Fitting a minibinder to a Burkholderiales porin

The surface this binder covers is a patchwork of strands, loops and short helices on a porin from Burkholderiales. It mixes aromatic rings and prolines with charged side chains, many of them positive. The binder has 68 residues and meets this surface mostly through its second and third helices and the loop between them.

Target sequence: MKKVLLSMTLLALASTQAFAQSSVTLYGSVDAGVTYVTNERGGNNVRLDTGNRSPDRWGFRGVEDLGGNLKAIFVLENGFNLNDGSFKRSGVLFSRYAYVALSAPQGTLTLGHIPDFMYEYLRASSSGFLGSSYFFHPGNLDNQANQFQIDNAVKYETPAFHGLTLGVINGFGGQPGDFNAGRSYSFGARYANGPALLAAAYTVSNNRSFNLGQTLGLSSLLGQRLSANPAAPGATYAMFNADQTRSYGVSGRYTGSLFGPHAMYSNVKFTTPHGTASIWSAEGGLDTFLSPFDTVGVSYAYSKLDANHWNQFNLIYMHFLSKATTVYAAAAWQRAGGAAQFAVVNGLSPSNSNTQAVARIGLHHFF

Starting binder: MIDYLRKLIEKAKSNGDDGRENLYSAMRLLYIELIDMEERGSHDDEEIEMFDDLFDELLHLFEKEEEQ

Here is the predicted structure of the unmutated complex.
């Protein structure tokens, strides 16, 4: 009897270890559609545009159960262009995420190439979340489209406590003798309680460059020449260099049975030897849930950089063919005013006019 | 969030007058959470499976209601 009990105990321990195995999941998302733009550098344009409702991506994620509610996690996520199969970022295999993490009851420690909290905590309340990437603010400078990730990052996130999660990121610049050169850091707070979501985030990045001639239609900023004519056919662009970029934002969403209102404010400040400039955006929108499979979204955004301002109206209809597959029609219209000469909807080339409109019919599938 | 969704589903089963609204609310919150988890870089396969299982449960409830 004692020898049988010991053998049964050893089998139980072996079985427990077998069930504590790792898992690895292949996942991704693909999006393609036909887009019409009224004016890109002086001409209308009809094209296949991809990764618009959701970015084109594939990746692996894995979890190893280490016992005691401790888990090891990894994510490797590629970005690509569905229209031609190329890398989203040339020469970069896992341009979206590449990290390892330890998750425990006390929180999660993450190391690698990761998003900032401007994206991670605010995006779910943005107009582009149940919408189109055309609906993000000019230049994506508040990172709602996740075009910026923090390299060499260490992140800690608290467990949720009464719906509140806090996070901190440091991205090391890795420069001998200069801790701050190339450094980034971010803070976030997220409150989720039933249908309500509130968030705030803050990111600082040193020594960043931006293509503001292309993305905002600007000829110059803070003494830096960006383009002779950003809206000309064959326009060329120089990078805008910031010694420091600071962003912050606040956002909220409420998801009812019929209506889902949402709002966001963001502020991005560039610091250079020639001074500072800030761009801020305020947006509000309403999702209407016509059925379990049909959603209409409307939104409005205002963005301002000094005397430049942009107004944008957005409309989307989404029809869910399944939990994984959506067909949709989206439209946006932007008006540039004040000192801003050219409209530039996010993801498009500058208009040579103070207006730009876009319309799209698309198909999205995630796996 | 899972506990809140389960409460909505139980209300949908037990309250005919408000059942459809609770079902819609659960489906919307679940879909929003699934999208957010898919797009975020830090989430857990076990949590995704729980949310996916809840989605399938909601679909079964919805299909059953449509047959009647």
């Amino acid at each position: 009897m004692k020898k049988v009990l010991l053998s049964m105990t050893l089998l139980a321990l072996a079985s427990t270890q077998a069930f504590a195995q790792s898992s690895v999941t292949l996942y991704g998302s693909v999006d393609a559609g036909v887009t019409y733009v009224t004016n890109e550098r002086g001409g209308n344009n009809v094209r296949l545009d991809t990764g618009n409702r959701s970015p084109d991506r594939w990746g692996f994620r894995g979890v190893e159960d280490l016992g005691g509610n401790l888990k090891a996690i990894f994510v490797l996520e590629n970005g690509f262009n569905l229209n031609d199969g190329s890398f989203k970022r040339s020469g970069v295999l896992f341009s979206r995420y590449a990290y390892v993490a330890l998750s425990a009851p006390q929180g999660t420690l993450t190391l690698g190439h990761i998003p900032d909290f401007m994206y991670e905590y605010l995006r779910a309340s943005s107009s582009g979340f149940l919408g189109s990437s055309y609906f993000f603010h000019p230049g994506n400078l508040d990172n709602q489209a996740n075009q910026f990730q923090i390299d060499n990052a260490v992140k800690y996130e608290t467990p949720a406590f009464h719906g509140l999660t806090l996070g901190v990121i440091n991205g090391f610049g890795g420069q001998p003798g200069d801790f701050n050169a190339g450094r980034s850091y971010s803070f976030g707070a997220r409150y989720a309680n039933g249908p309500a979501l509130l968030a705030a985030a803050y990111t600082v990045s040193n020594n960043r460059s931006f293509n503001l001639g292309q993305t905002l239609g600007l000829s110059s900023l803070l003494g830096q020449r960006l383009s002779a004519n950003p809206a000309a056919p064959g326009a060329t662009y120089a990078m805008f260099n910031a010694d420091q970029t600071r962003s912050y934002g606040v956002s909220g969403r409420y998801t009812g049975s019929l209506f889902g209102p949402h709002a966001m404010y963001s502020n991005v400040k560039f610091t250079t030897p020639h001074g500072t400039a800030s761009i801020w955006s305020a947006e509000g929108g309403l999702d209407t849930f016509l059925s379990p499979f049909d959603t209409v979204g409307v939104s409005y955004a205002y963005s301002k950089l000094d005397a430049n301002h942009w107004n944008q109206f957005n409309l989307i209809y989404m029809h869910f063919l399944s939990k994984a597959t959506t067909v949709y029609a989206a439209a946006a219209w932007q008006r540039a005013g004040g000192a801003a000469q050219f409209a530039v909807v996010n993801g498009l080339s500058p208009s040579n006019s103070n207006t730009q409109a876009v319309a799209r019919i698309g198909l999205h599938h995630f796996f | 969030m899972i506990d809140y969704l389960r409460k909505l589903i139980e209300k949908a089963k037990s309250n005919g007058d408000d059942g459809r609204e609770n079902l819609y609310s659960a489906m919307r919150l679940l879909y929003i959470e699934l999208i957010d988890m898919e797009e975020r870089g830090s989430h857990d396969d076990e949590e995704i499976e729980m949310f996916d299982d809840l989605f399938d449960e909601l679909l079964h409830l919805f299909e059953k209601e449509e047959e009647q």

Every structure and outcome here reflects how a prediction model sees the interface, and none comes from an experiment. In each round, a script mutates the best design so far, called the reference, and the result is compared with it.

1. Problem: Binder Asp36, in helix 2, rests on target Phe129 and forms a salt bridge with target Arg190. What happens when D36L removes its charge? Solution: Predicted binding is about the same. Leucine packs against target Ala124 and Phe129, so nonpolar contact may make up for the lost bridge. The starting design remains the reference.

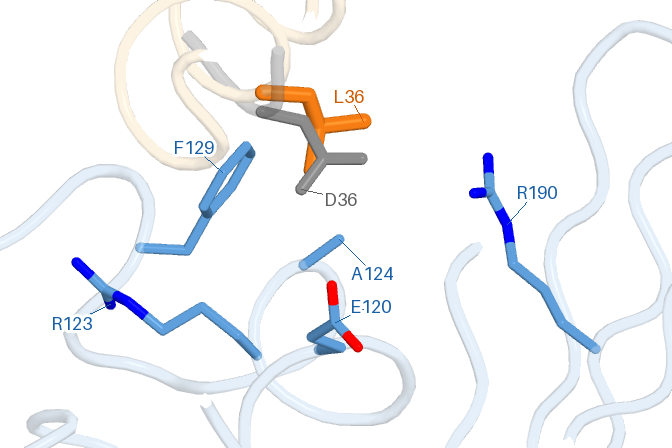
D36L near target Ala124, Phe129 and Arg190, with the old side chain in gray, the new one in orange and target residues in blue. Only one of the repeated predictions is pictured each time, with dashes for its possible hydrogen bonds; some don't hold up in repeat predictions, and the text doesn't count them.

2. Problem: Binder Leu59, in helix 3, leans on target Phe293. How does an aromatic ring fare here, with L59F? Solution: The mutation is expected neither to help nor to hurt. Phenylalanine meets the same target residue, suggesting that either hydrophobic side chain serves. Leucine stays.

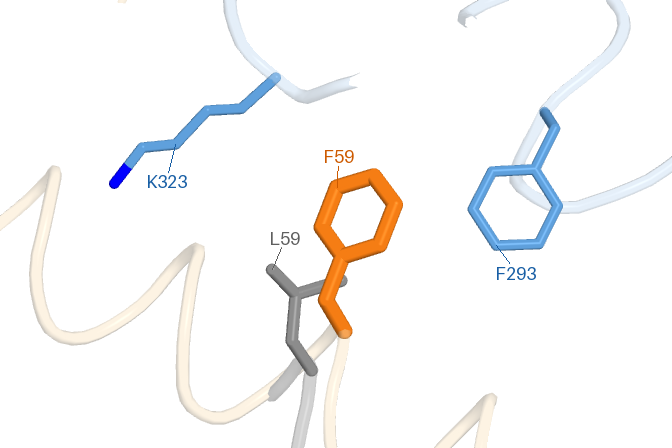
L59F beside target Phe293 and Lys323.

3. Problem: Binder Glu39, late in helix 2, forms a salt bridge with target Arg123, a hydrogen bond with Ser54, and backbone hydrogen bonds with Tyr97 and Tyr119. What does the shorter, neutral side chain of E39N do? Solution: Predicted binding holds steady, and the reference is unchanged. Asparagine keeps only the backbone bond to target Tyr119. The contacts do not explain why losing the rest costs so little.

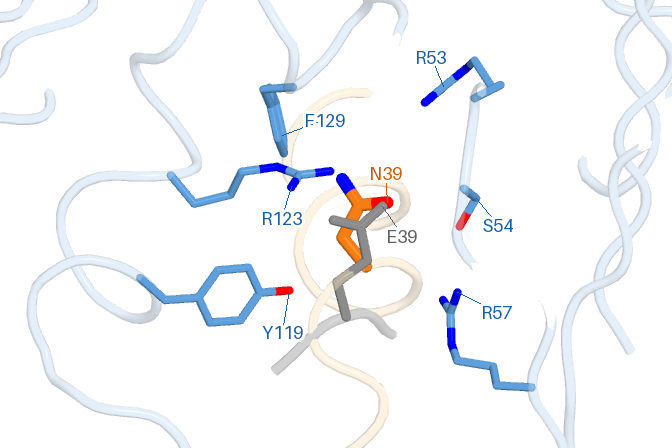
E39N with target Ser54, Tyr119 and Arg123.

4. Problem: In the binder's helix 2, Ser25 grazes target Gly256 and Ser257, while Leu29 sits against target Pro195 and Thr255. In the binder's loop, His43 lies on target Arg61. What do S25K, L29V and H43N do together? Solution: The trio leaves predicted binding about where it was and is not kept. Lysine reaches target Pro195 and Ser257, valine retains only Thr255, and asparagine moves to Ile73. Gains and losses may cancel, but the individual effects cannot be separated.

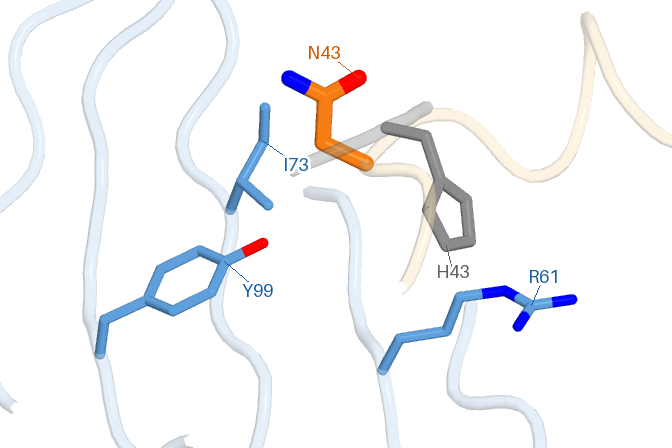
H43N among target Arg61, Ile73 and Tyr99.

5. Problem: Ser42, in the binder's loop, makes a hydrogen bond to target Glu120. Does S42H change the picture? Solution: No real difference in binding is predicted. Histidine finds no lasting partner on the target, which suggests that serine's bond contributes little. The reference stands.

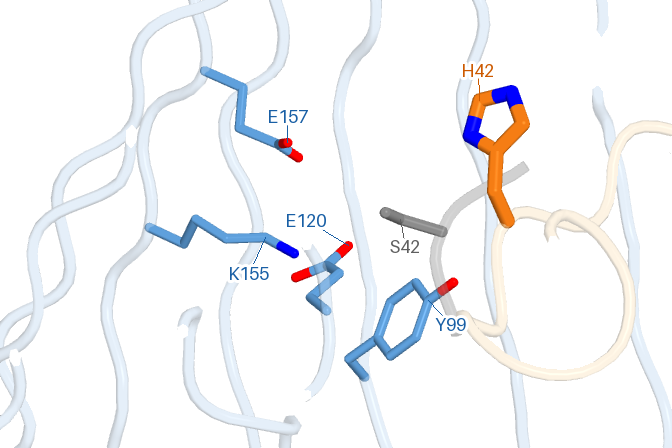
S42H near target Tyr99 and Glu120.

6. Problem: Binder Tyr4, in helix 1, covers target Gly194 and Pro195. Binder Arg28, in helix 2, lies against target Phe289 and Pro292 and bonds to the backbone of Ser291 and Pro292. Binder Arg40 touches target Glu120, close to the like charge of Arg190. How do Y4F, R28Q and R40F fare as a set? Solution: This design is predicted to bind worse and is dropped. The model cannot place it on the target with confidence, so there are no new contacts to interpret. Losing the arginine's backbone bonds is one possible cause, but any of the mutations could be responsible.

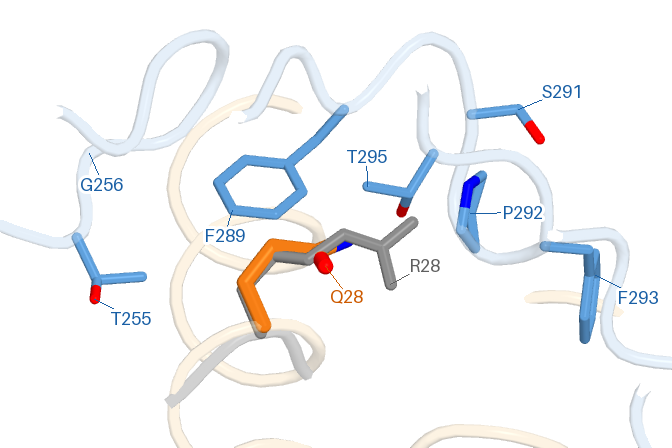
R28Q with target Phe289, Ser291 and Pro292.

7. Problem: Binder Leu29 sits against target Pro195 and Thr255. Does its shape matter when L29I moves the branch point? Solution: The swap is expected to make little difference and is not carried forward. Isoleucine keeps both partners, so this spot seems to accept either shape.

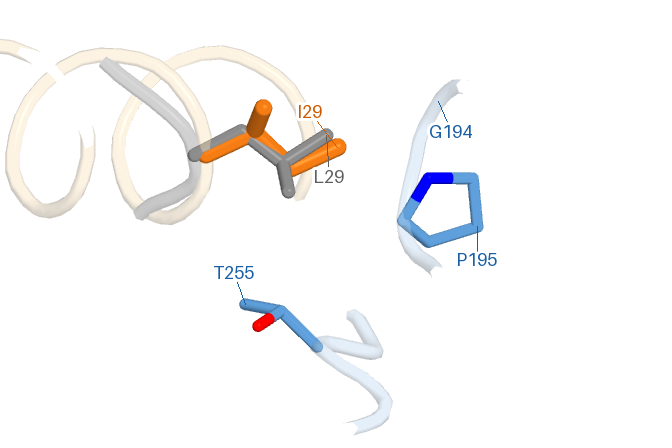
L29I beside target Pro195 and Thr255.

8. Problem: Binder Ile35, in helix 2, packs against target Phe129. What follows when I35K puts a long, charged side chain there? Solution: The mutant is predicted to bind better and becomes the reference. Lysine packs along target Arg53 and Phe129 and makes hydrogen bonds to the backbone of both. Its carbon chain probably preserves the nonpolar contact while its amine reaches carbonyl oxygens, apparently outweighing the nearby positive charge of Arg53. Elsewhere, binder Glu33 gains a salt bridge with target Arg253.

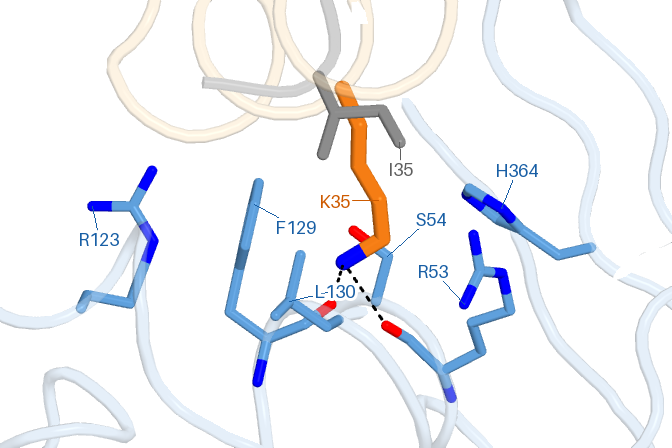
I35K with target Arg53 and Phe129.

9. Problem: Binder Phe55, in helix 3, lies against target Lys323. What does the added hydroxyl of F55Y do? Solution: It is expected to help, and the new reference carries it along with I35K. Tyrosine stays on target Lys323 and also touches Ser322. No new hydrogen bond appears at this position, so the gain may come from a ring with a polar tip fitting this polar edge more closely.

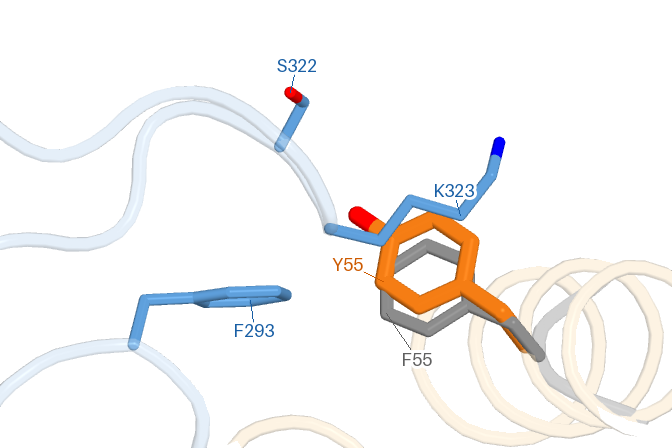
F55Y beside target Ser322 and Lys323.

10. Problem: In the current reference, binder Arg40, at the end of helix 2, sits near the like charge of target Arg123. What if R40G removes the side chain? Solution: Predicted binding barely moves, so arginine stays. Glycine only brushes the target, and binder Glu39 loses its salt bridge to target Arg123. That loss may offset any relief from repulsion.

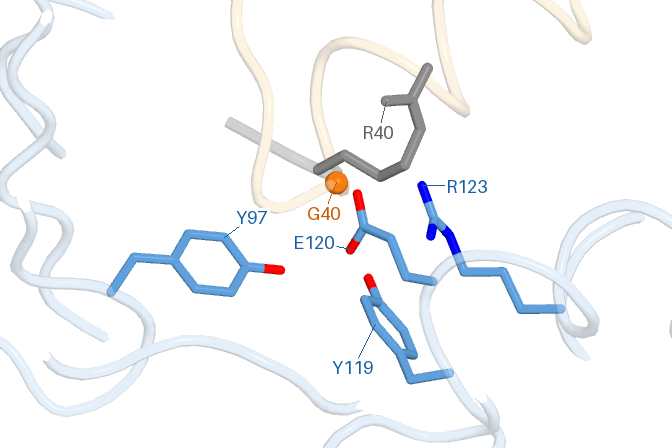
R40G near target Tyr97, Tyr119, Glu120 and Arg123.

11. Problem: Binder Arg28 now touches target Phe289 and pairs with Asp287, close to Arg53. Binder Lys35 holds the backbone of target Arg53 and Phe129, and binder Asp36 touches target Phe129 and pairs with Arg123. What comes of combining R28Q, K35R and D36E? Solution: Together they are expected to hurt, and none is kept from this round. Glutamine retains only target Phe289. Arginine at 35 keeps the bond to target Phe129 but loses the one to Arg53, and lies near the positive charges of both Arg53 and Arg123. Glutamate pairs with target Arg190 instead of Arg123. R28Q has now appeared in two weaker predictions, which makes it a suspect, though it is never tested alone.

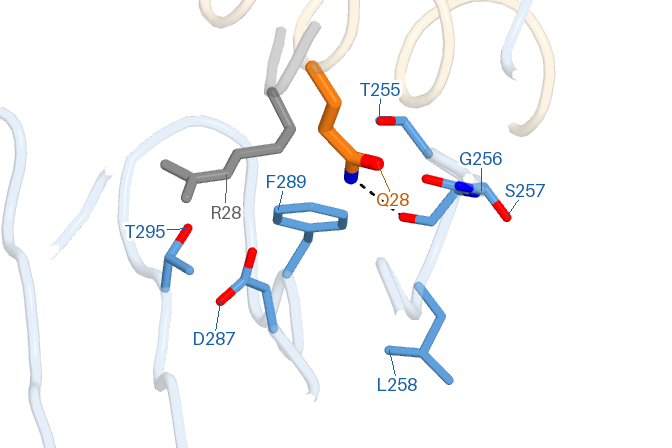
R28Q with target Asp287, Phe289 and Thr295.

12. Problem: Binder Tyr55 rests on target Ser322 and Lys323. How does an opposite charge for that lysine compare, with Y55E? Solution: The glutamate version is predicted to bind worse, so tyrosine remains. Glutamate forms a salt bridge with target Lys323 and a hydrogen bond to its backbone, but leaves Ser322. A broad ring may be worth more here than a charge pair, which must compete with water.

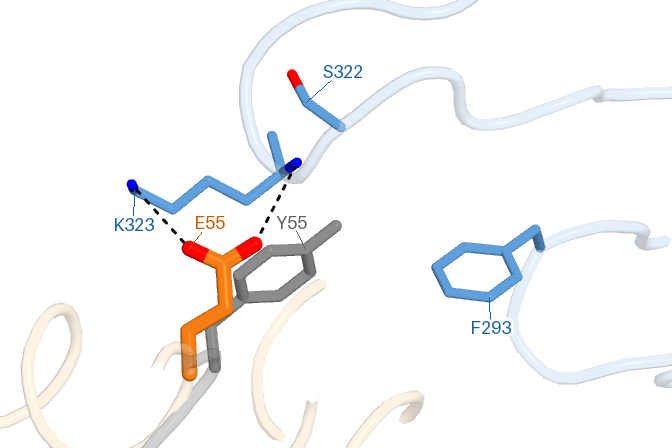
Y55E beside target Ser322 and Lys323.

13. Problem: In helix 2, binder Tyr24 touches target Leu258, Ser291 and Pro292, and binder Ser25 touches target Ser257. Binder Asp36 still meets target Arg123 and Phe129. What is the joint effect of Y24I, S25Q and D36E? Solution: The combination is predicted to bind better, and all three mutations enter the reference. Isoleucine keeps only target Pro292. Glutamine lies along target Gly256 and Ser257 and bonds to the backbone of Thr255, while glutamate keeps the bridge to Arg123 and also packs against it. Binder Arg28 gains hydrogen bonds to target Thr295 and the backbone of Ser291. The added bonds may explain the gain, but no single mutation can claim it.

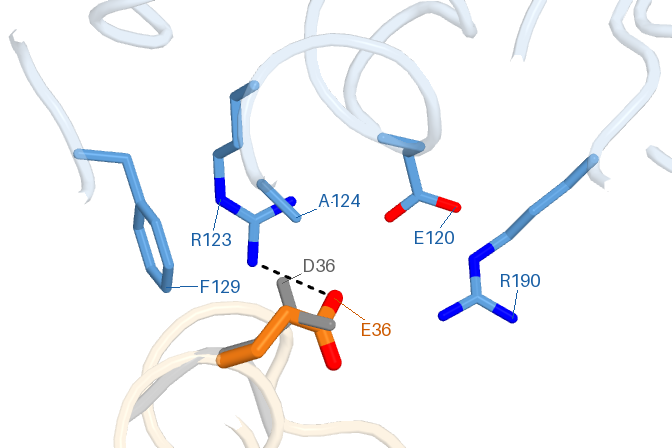
D36E with target Arg123 and Phe129.

14. Problem: Binder Gln25 lies along target Gly256 and Ser257 and bonds to the backbone of Thr255. What happens when Q25E turns its amide into an acid? Solution: The change is expected to hurt, and glutamine stays. Glutamate keeps the packing but loses the hydrogen bond. The likely reason is that glutamine can donate a hydrogen to a backbone carbonyl, which a charged carboxylate cannot.

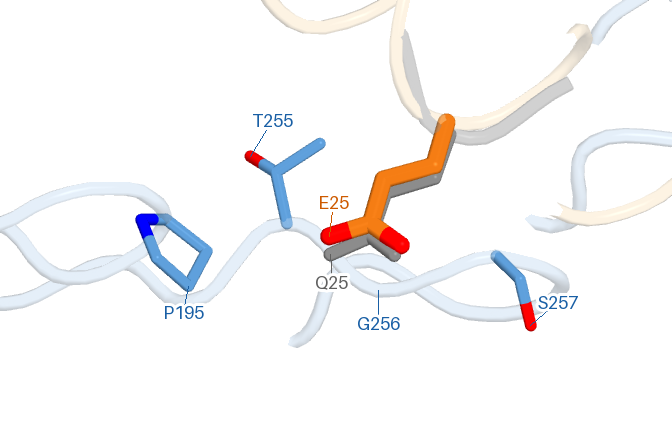
Q25E near target Thr255, Gly256 and Ser257.

The best design comes from round 13 and carries Y24I, S25Q, I35K, D36E and F55Y. It is predicted to bind far better than the starting design, with a confidently modelled interface.

Final binder: MIDYLRKLIEKAKSNGDDGRENLIQAMRLLYIELKEMEERGSHDDEEIEMFDDLYDELLHLFEKEEEQ

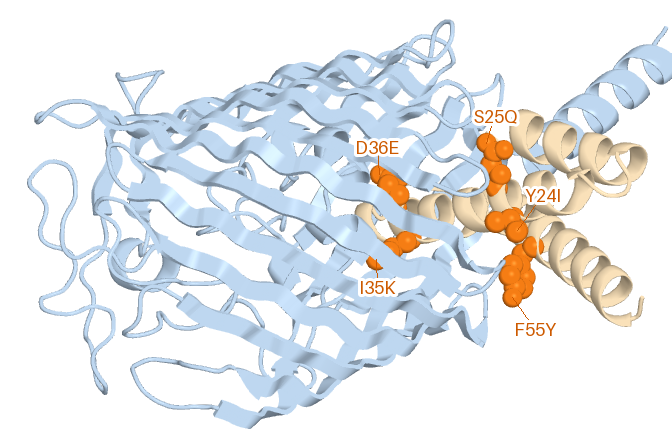
The final complex, with the target in pale blue, the binder in pale orange and the side chains that differ from the start as orange spheres.

What does this target want from a binder? The predictions favor long side chains on helix 2 that combine packing with hydrogen bonds to the target's backbone. The clearest cases are lysine at binder position 35, against target Arg53 and Phe129, and glutamine at 25, by target Thr255. Arginine at 28, reaching target Phe289, Ser291 and Thr295, also looks worth keeping, though the evidence comes only from combined mutations. On helix 3, the predictions favor tyrosine at 55, against target Lys323.

Other binder positions appear more forgiving. Leucine or isoleucine serves at 29, and leucine or phenylalanine at 59. The best design has acids at 36 and 39 facing target Arg123, but neutral replacements at each are tolerated in the starting design, and the single changes at 40 and 42 make little predicted difference.

The predictions argue against glutamate at binder positions 25 and 55 and, less firmly, against the combinations containing R28Q. Although this surface is rich in positive residues, a new salt bridge is no guarantee of better predicted binding, especially when it replaces an aromatic ring.